Target, an Archease domain-containing protein from Acidobacteriota: MAARDFEVLEHPADIGFRAFGDTLPELFARSAVAMLSIAGDPLAAEPRGEYPLHVESGDRDALMVDWLSEVLYWFDGKRIAFREFRVNEFCDTAIEAAGLGEPRTERHRSRLIVKAVTYHQLKIEQRDGLWTAEVYLDI

Starting binder, an 82-residue minibinder: SREEYRAQAKELLESFSSVESMKNFFNFVFDLSEEYKKLYEKAKVAFAKIEKEEGEEEEKLETLRAAFLEDMADFMERRAQQ

The predicted pose of the binder on its target:
Amino acid sequence: MAARDFEVLEHPADIGFRAFGDTLPELFARSAVAMLSIAGDPLAAEPRGEYPLHVESGDRDALMVDWLSEVLYWFDGKRIAFREFRVNEFCDTAIEAAGLGEPRTERHRSRLIVKAVTYHQLKIEQRDGLWTAEVYLDI
Amino acid sequence: SREEYRAQAKELLESFSSVESMKNFFNFVFDLSEEYKKLYEKAKVAFAKIEKEEGEEEEKLETLRAAFLEDMADFMERRAQQ
Repeated sequence: MAARDFEVLEHPADIGFRAFGDTLPELFARSAVAMLSIAGDPLAAEPRGEYPLHVESGDRDALMVDWLSEVLYWFDGKRIAFREFRVNEFCDTAIEAAGLGEPRTERHRSRLIVKAVTYHQLKIEQRDGLWTAEVYLDI
Repeated sequence: SREEYRAQAKELLESFSSVESMKNFFNFVFDLSEEYKKLYEKAKVAFAKIEKEEGEEEEKLETLRAAFLEDMADFMERRAQQ
């Protein structure tokens, strides 16, 4: 094979988190907290209000990406600092939850900019009764 | 510039109000990373050591901030070049 005239070089994009839950709703809630711990500081958020979150997708993997992307949009776009999440309804294609938090101010420090939630090496599995999610972020 | 990355790293490290919150951040960010595997192993050793020590939480935080400032500046610089 002849060498190409150019090659697109990609630097490693291997920043992500591993989260755990006894159930899928708990896993999704904890995954959102993990992502927000990278982007901000959930512990600085007081749970003064409830913010409804509803996401529907085609399968469980898509649901995780769309769920985290919606939470990220609330953090970045709607400027809500979430402390935690309560999942009210859940199946592989839909999550209905309340985010517990407050509007962001200067007190709610940012940490890393998360540009996107990715499908890269996304893995959701159960082993010995424990659910695990491995999610890579574009930072 | 390197000074900008060091300033970003300092601001990040100062955002942690407890050793536990800093440890959780390192776990979340670096657990899956091959690129930062050595940094993550260094961090696990440092957190295990500091958690056994007596002392004020803020003093422990300052020790950890100093220990990881250049590592996090390297991280910030590498991300910016991506």

The site on the target spanned strand residues G16, F17, R18, E134 and Y136, a helix bearing A34, S37 and I38, and loops carrying D14, I15, R109, R111 and L112. The binder faced it with its first, second and fourth helices and the loop at positions 31–36. All structures and binding effects here were computed, and none was tested experimentally. Each trial was compared with the parent sequence, the best design up to that point.

Trial 1 combined E14N, L32I and E34F. Binder E14 and E34 made backbone hydrogen bonds to target R109 and D14, respectively, while L32 lay against the target's strands. The predicted effect was negative. Both hydrogen bonds survived, and I32 kept the strand contacts and added a backbone bond to target Y136, so the contacts did not explain the loss.

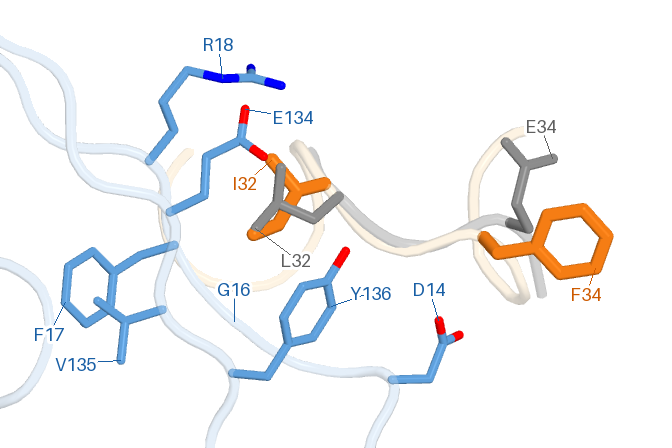
L32I and E34F near target D14, F17, R18 and Y136, with old side chains gray, new ones orange and target residues blue. Throughout, dashed lines are the polar contacts of just the one model drawn; the discussion ignores those that don't recur across predictions.

Trial 2 made F16I and S33N. Binder F16 rested on target R111, and S33 hydrogen-bonded to target D14. The pair was predicted to be strongly deleterious, and no reliable binding arrangement emerged. Isoleucine may have been a poor replacement for a flat ring against arginine, though S33N could also have been responsible.

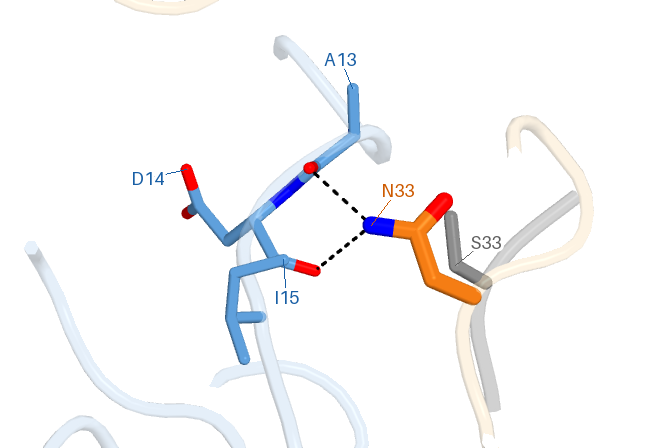
S33N beside target A13, D14 and I15.

Trial 3 introduced S15F, F28W and E34K. S15 touched target R109 and hydrogen-bonded to R111, F28 sat against target F17, A34, S37 and I38, and E34 bonded to target D14 through the backbone. The modelled interaction got much weaker, with the binder's placement uncertain. Losing the serine hydroxyl and crowding position 28 were both plausible causes.

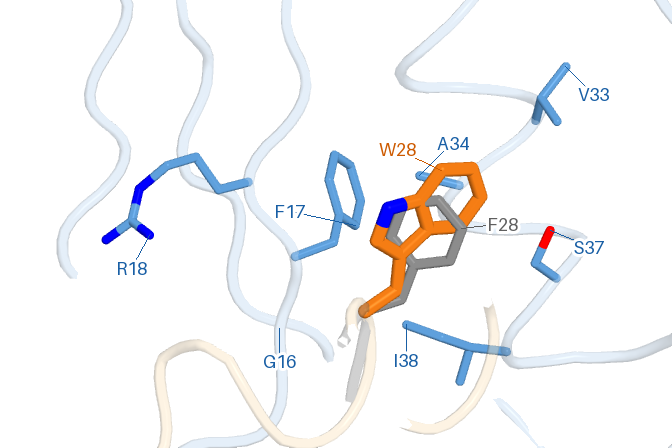
F28W among target F17, A34, S37 and I38.

Trial 4 paired D31A with R79K. Loop residue D31 formed a salt bridge with target R18, and R79, in the fourth helix, grazed target P12 and I15. The change was predicted to be beneficial and became the parent sequence. A31 only brushed target G16 and R18, as K79 did I15 and I139. Binder E20 and F30 gained contacts with target L43 and I15, and S15 a backbone bond to R111, while E14 and S33 lost their hydrogen bonds. The salt bridge was evidently dispensable, and the gain may have come from slightly different seating.

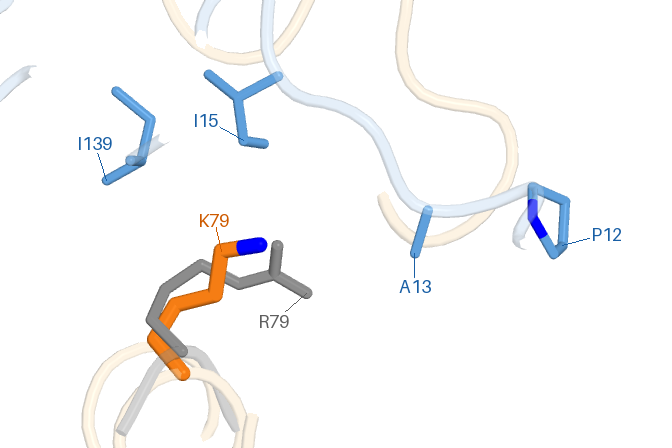
R79K near target P12, I15 and I139.

Trial 5 tested F28L and A48E. F28 occupied the patch between target F17 and I38, whereas A48, in the third helix, had no lasting target contact. These substitutions were expected to enhance affinity, and both were carried forward. L28 touched the same residues as the phenylalanine, and E48 stayed clear of the target. Binder V29 and M76 gained contact with target L112, and E35 with D14, although E20 left L43 and L32 left R18. A smaller residue at 28 may have let the second helix settle closer.

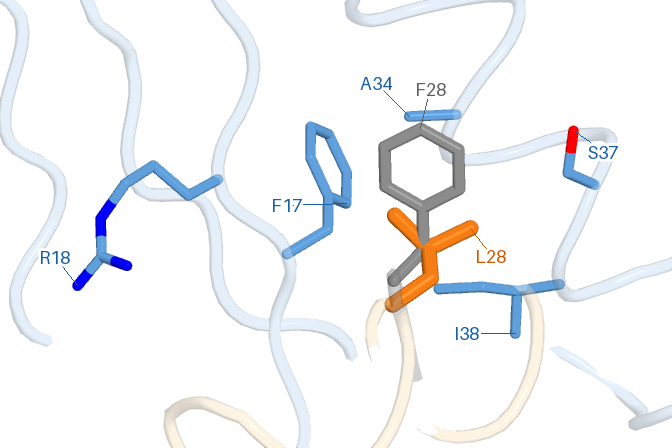
F28L against target F17, A34, S37 and I38.

Trial 6 combined L32W, Y36E and M76F. L32 covered target G16, F17, E134 and Y136, with a backbone bond to Y136, while Y36 touched target I15 and M76 touched L112. The predicted effect was strongly negative. W32 reached only target R18, E36 made no stable contact, and F76 stayed on L112. Binder F30 also left I15. Tryptophan probably fitted the strand surface poorly, and glutamate was an unlikely cover for a hydrophobic isoleucine.

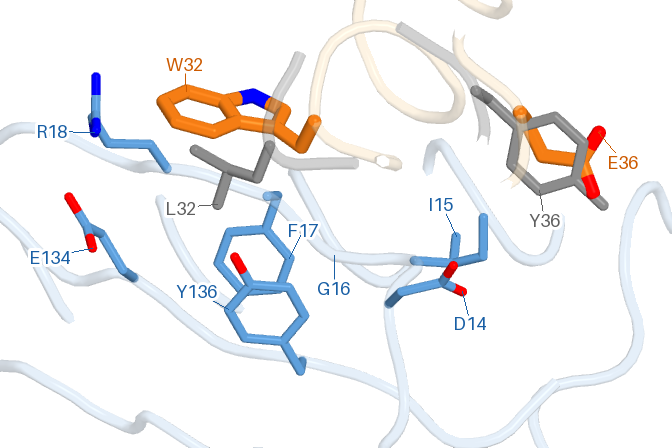
L32W and Y36E near target I15, F17, R18 and Y136.

Trial 7 made V45E and E62K, in the third and fourth helices, where neither original residue held a contact with the target. The pair was predicted to be neutral, and the parent sequence was kept. The new residues also lay outside the interface. Around target D14, binder S33 regained a hydrogen bond, while E35 lost its contact and K79 lost a salt bridge present in the parent sequence, apparently at no net cost.

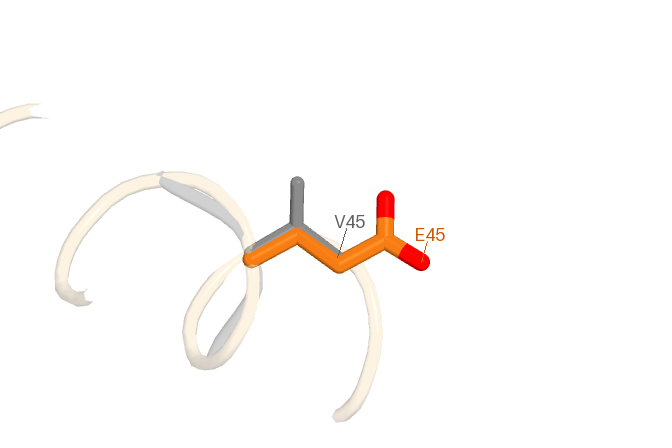
V45E, with no target residue close enough to be drawn.

Trial 8 introduced E11Q and F16W. Binder E11 lightly touched target R109, and F16 leaned on R111. This was predicted to be very harmful. Q11 lost its slight contact and the K79 salt bridge disappeared, but W16 still lay on R111. Since that bridge had been lost harmlessly in trial 7, the contacts did little to explain so large a drop.

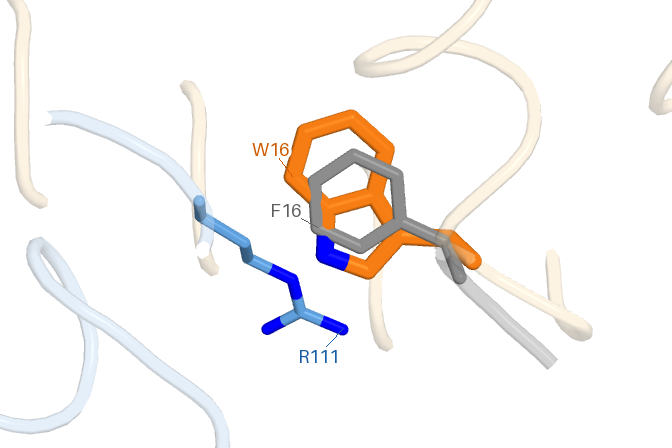
F16W beside target R111.

Trial 9 combined L28A, V29Y and E35L. L28 sat between target F17 and I38, V29 touched target I15, I38 and L112, and E35 lay near the like-charged target D14. The set was expected to reduce affinity sharply, and the model found no convincing complex. Alanine may have left a gap, while tyrosine may have overfilled the space that held valine.

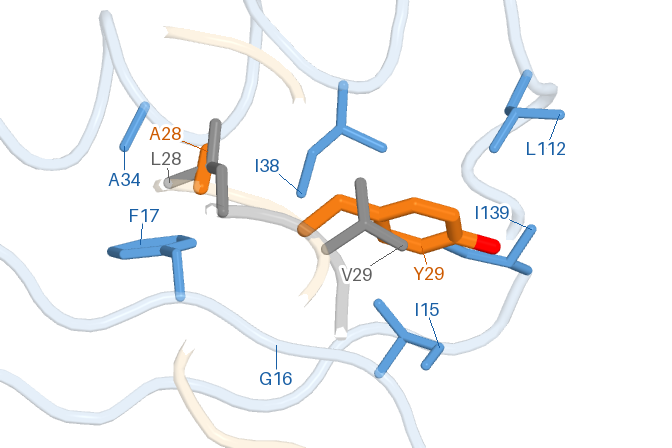
L28A and V29Y among target I15, F17, I38 and L112.

Trial 10 paired F16V with V29E, replacing the ring on target R111 and the valine among target I15, I38 and L112. The modelled interaction became far weaker, and no dependable binding mode was found. Burying a carboxylate among hydrophobic side chains would be costly, though losing F16 may also have contributed.

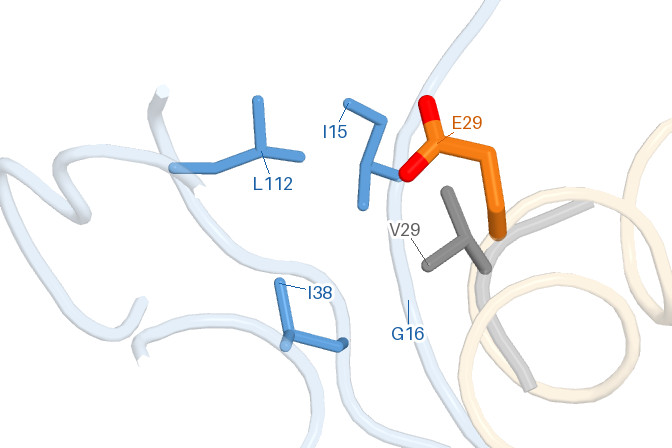
V29E near target I15, I38 and L112.

Trial 11 tested S33I and F75N. S33 was within hydrogen-bonding reach of the target D14 backbone, and F75 covered target I15 and L112 from the fourth helix. The substitutions were predicted to be highly deleterious, leaving the binder's position unresolved. Isoleucine had no hydroxyl to offer, and the small, polar asparagine probably left a hydrophobic surface uncovered.

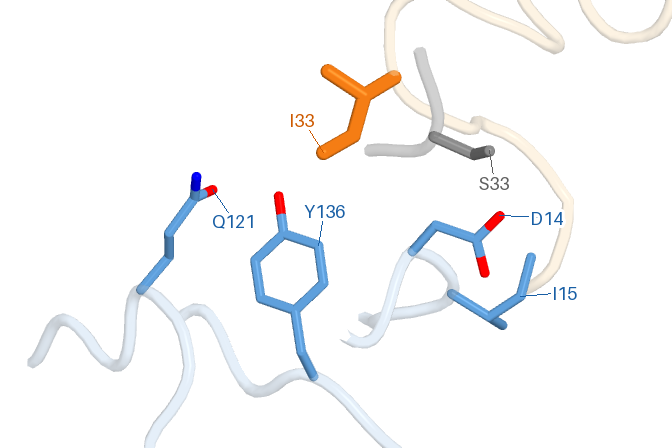
S33I, laid onto the parent sequence's pose, near target D14, I15 and Y136.

Trial 12 made S15W and F16D. Both original residues engaged target R111, the serine through hydrogen bonds and the phenylalanine through packing. A large negative effect was predicted, with no trustworthy docked structure. Aspartate might have paired with arginine, but any such attraction apparently could not offset losing the ring and replacing a small serine with tryptophan.

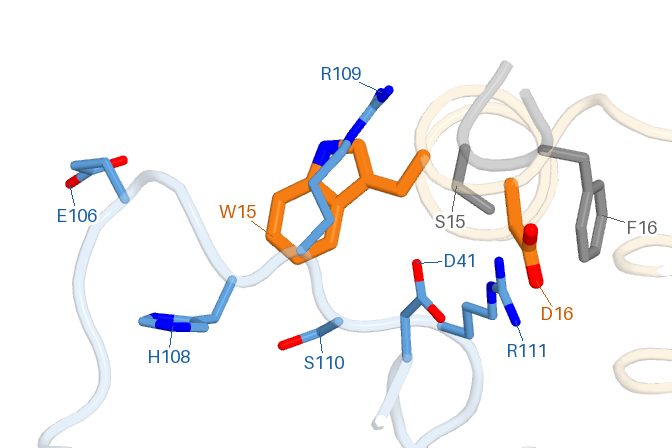
S15W and F16D, laid onto the parent sequence's pose, near target D41, R109 and R111.

Trial 13 introduced L12F and F25M. Binder L12 touched target R111, and F25 bridged target I38, R111 and L112. Predicted affinity fell steeply. F12 now reached L112 as well as R111, while M25 left L112 and lay against S37, I38 and R111. The interface persisted, so the contacts gave no clear explanation, though flexible methionine may have filled the space less well than a ring.

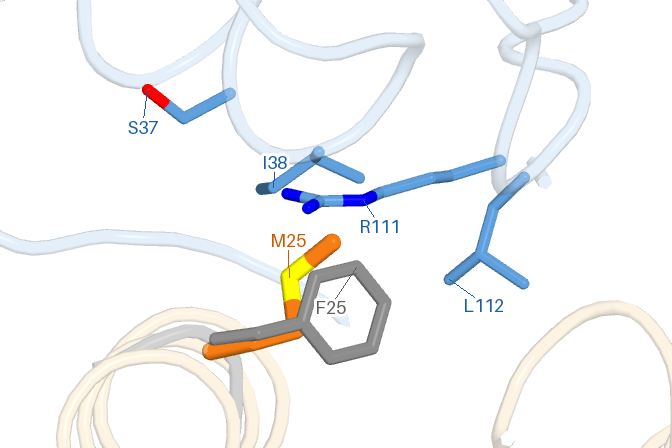
F25M among target S37, I38, R111 and L112.

Trial 14 combined L32Y, F75Y and K79R. L32 lay on the target's strands, F75 covered target I15 and L112, and K79 paired with target D14. The set was predicted to be severely harmful, and the binder could not be placed with confidence. As in trial 6, an aromatic residue may have been too bulky at 32, and a hydroxyl at 75 may have suited its nonpolar surroundings poorly.

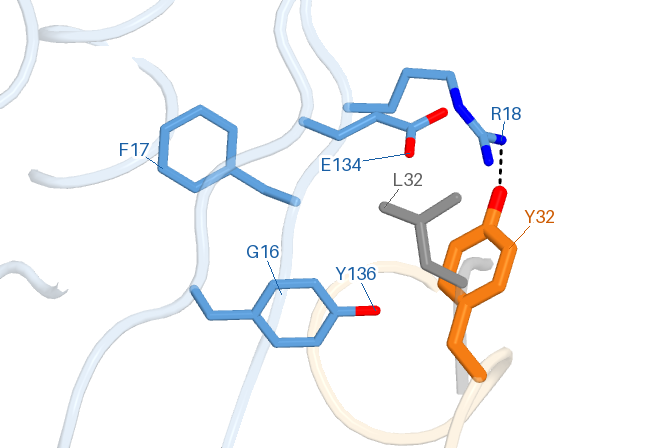
L32Y near target G16, F17, R18, E134 and Y136.

Trial 15 paired L28I with K79N. L28 contacted target F17, A34, S37 and I38, and K79 formed its salt bridge with target D14. The modelled interaction got weaker. I28 retained only I38, and N79 touched target I139 instead of D14. Binder L32 regained R18, but S15 lost its backbone bond to R111. Branching next to the backbone may have kept isoleucine from reaching across to F17.

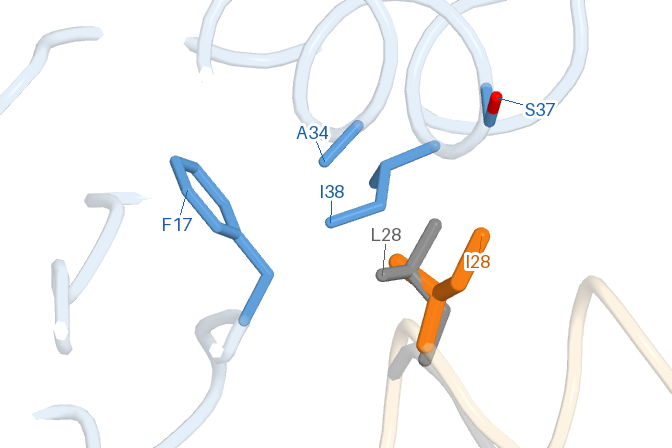
L28I beside target F17, A34, S37 and I38.

Trial 16 made L28N, E35R and A67L. L28 occupied the patch between target F17 and I38, E35 held a negative charge beside target D14, and A67 was off the interface. The combination was predicted to be strongly beneficial and became the parent sequence. R35 formed a salt bridge with D14. N28, branched like leucine, still reached F17, A34 and I38, and L67 stayed away from the target. Binder E20, S21 and L32 engaged target L43, D41 and R18, respectively, while F25 left R111 and V29 left I15 and L112. Turning repulsion into attraction was a likely source of the gain, although no trial isolated it.

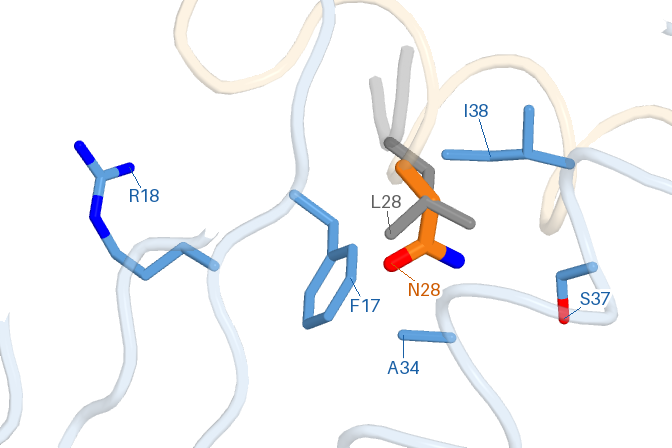
L28N among target F17, A34, S37 and I38.

The best design came from trial 16 and differed from the start by F28N, D31A, E35R, A48E, A67L and R79K. It had a confidently modelled interface and was predicted to bind far better than the starting binder.

Final sequence: SREEYRAQAKELLESFSSVESMKNFFNNVFALSERYKKLYEKAKVAFEKIEKEEGEEEEKLETLRALFLEDMADFMERKAQQ

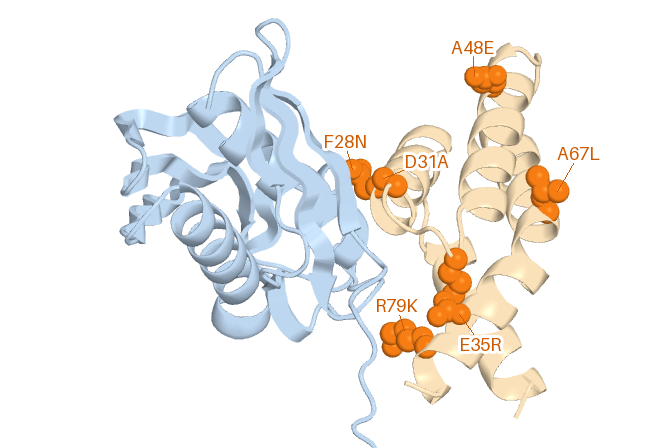
The final complex, with the target pale blue, the binder pale orange and side chains that differ from the start as orange spheres.

Because every trial changed several residues, preferences at single positions remained inferences. The predictions favored hydrophobic cover for target I15, I38 and L112, supplied by binder F25, V29, F30, Y36 and F75, and leucine at 32 against the strands. Around target R111 they favored L12, a small hydrogen-bonding serine at 15 and phenylalanine at 16. Position 28 did best with a medium-sized side chain able to reach target F17, such as leucine or asparagine. Near target D14, serine at 33 and a positive charge at 35 were favored, whereas a salt bridge to target R18 was unnecessary. The predictions argued against bulky aromatics at 15, 29 and 32, tryptophan or alanine at 28, charged or polar replacements at 29, 36 and 75, and every tested replacement of F16.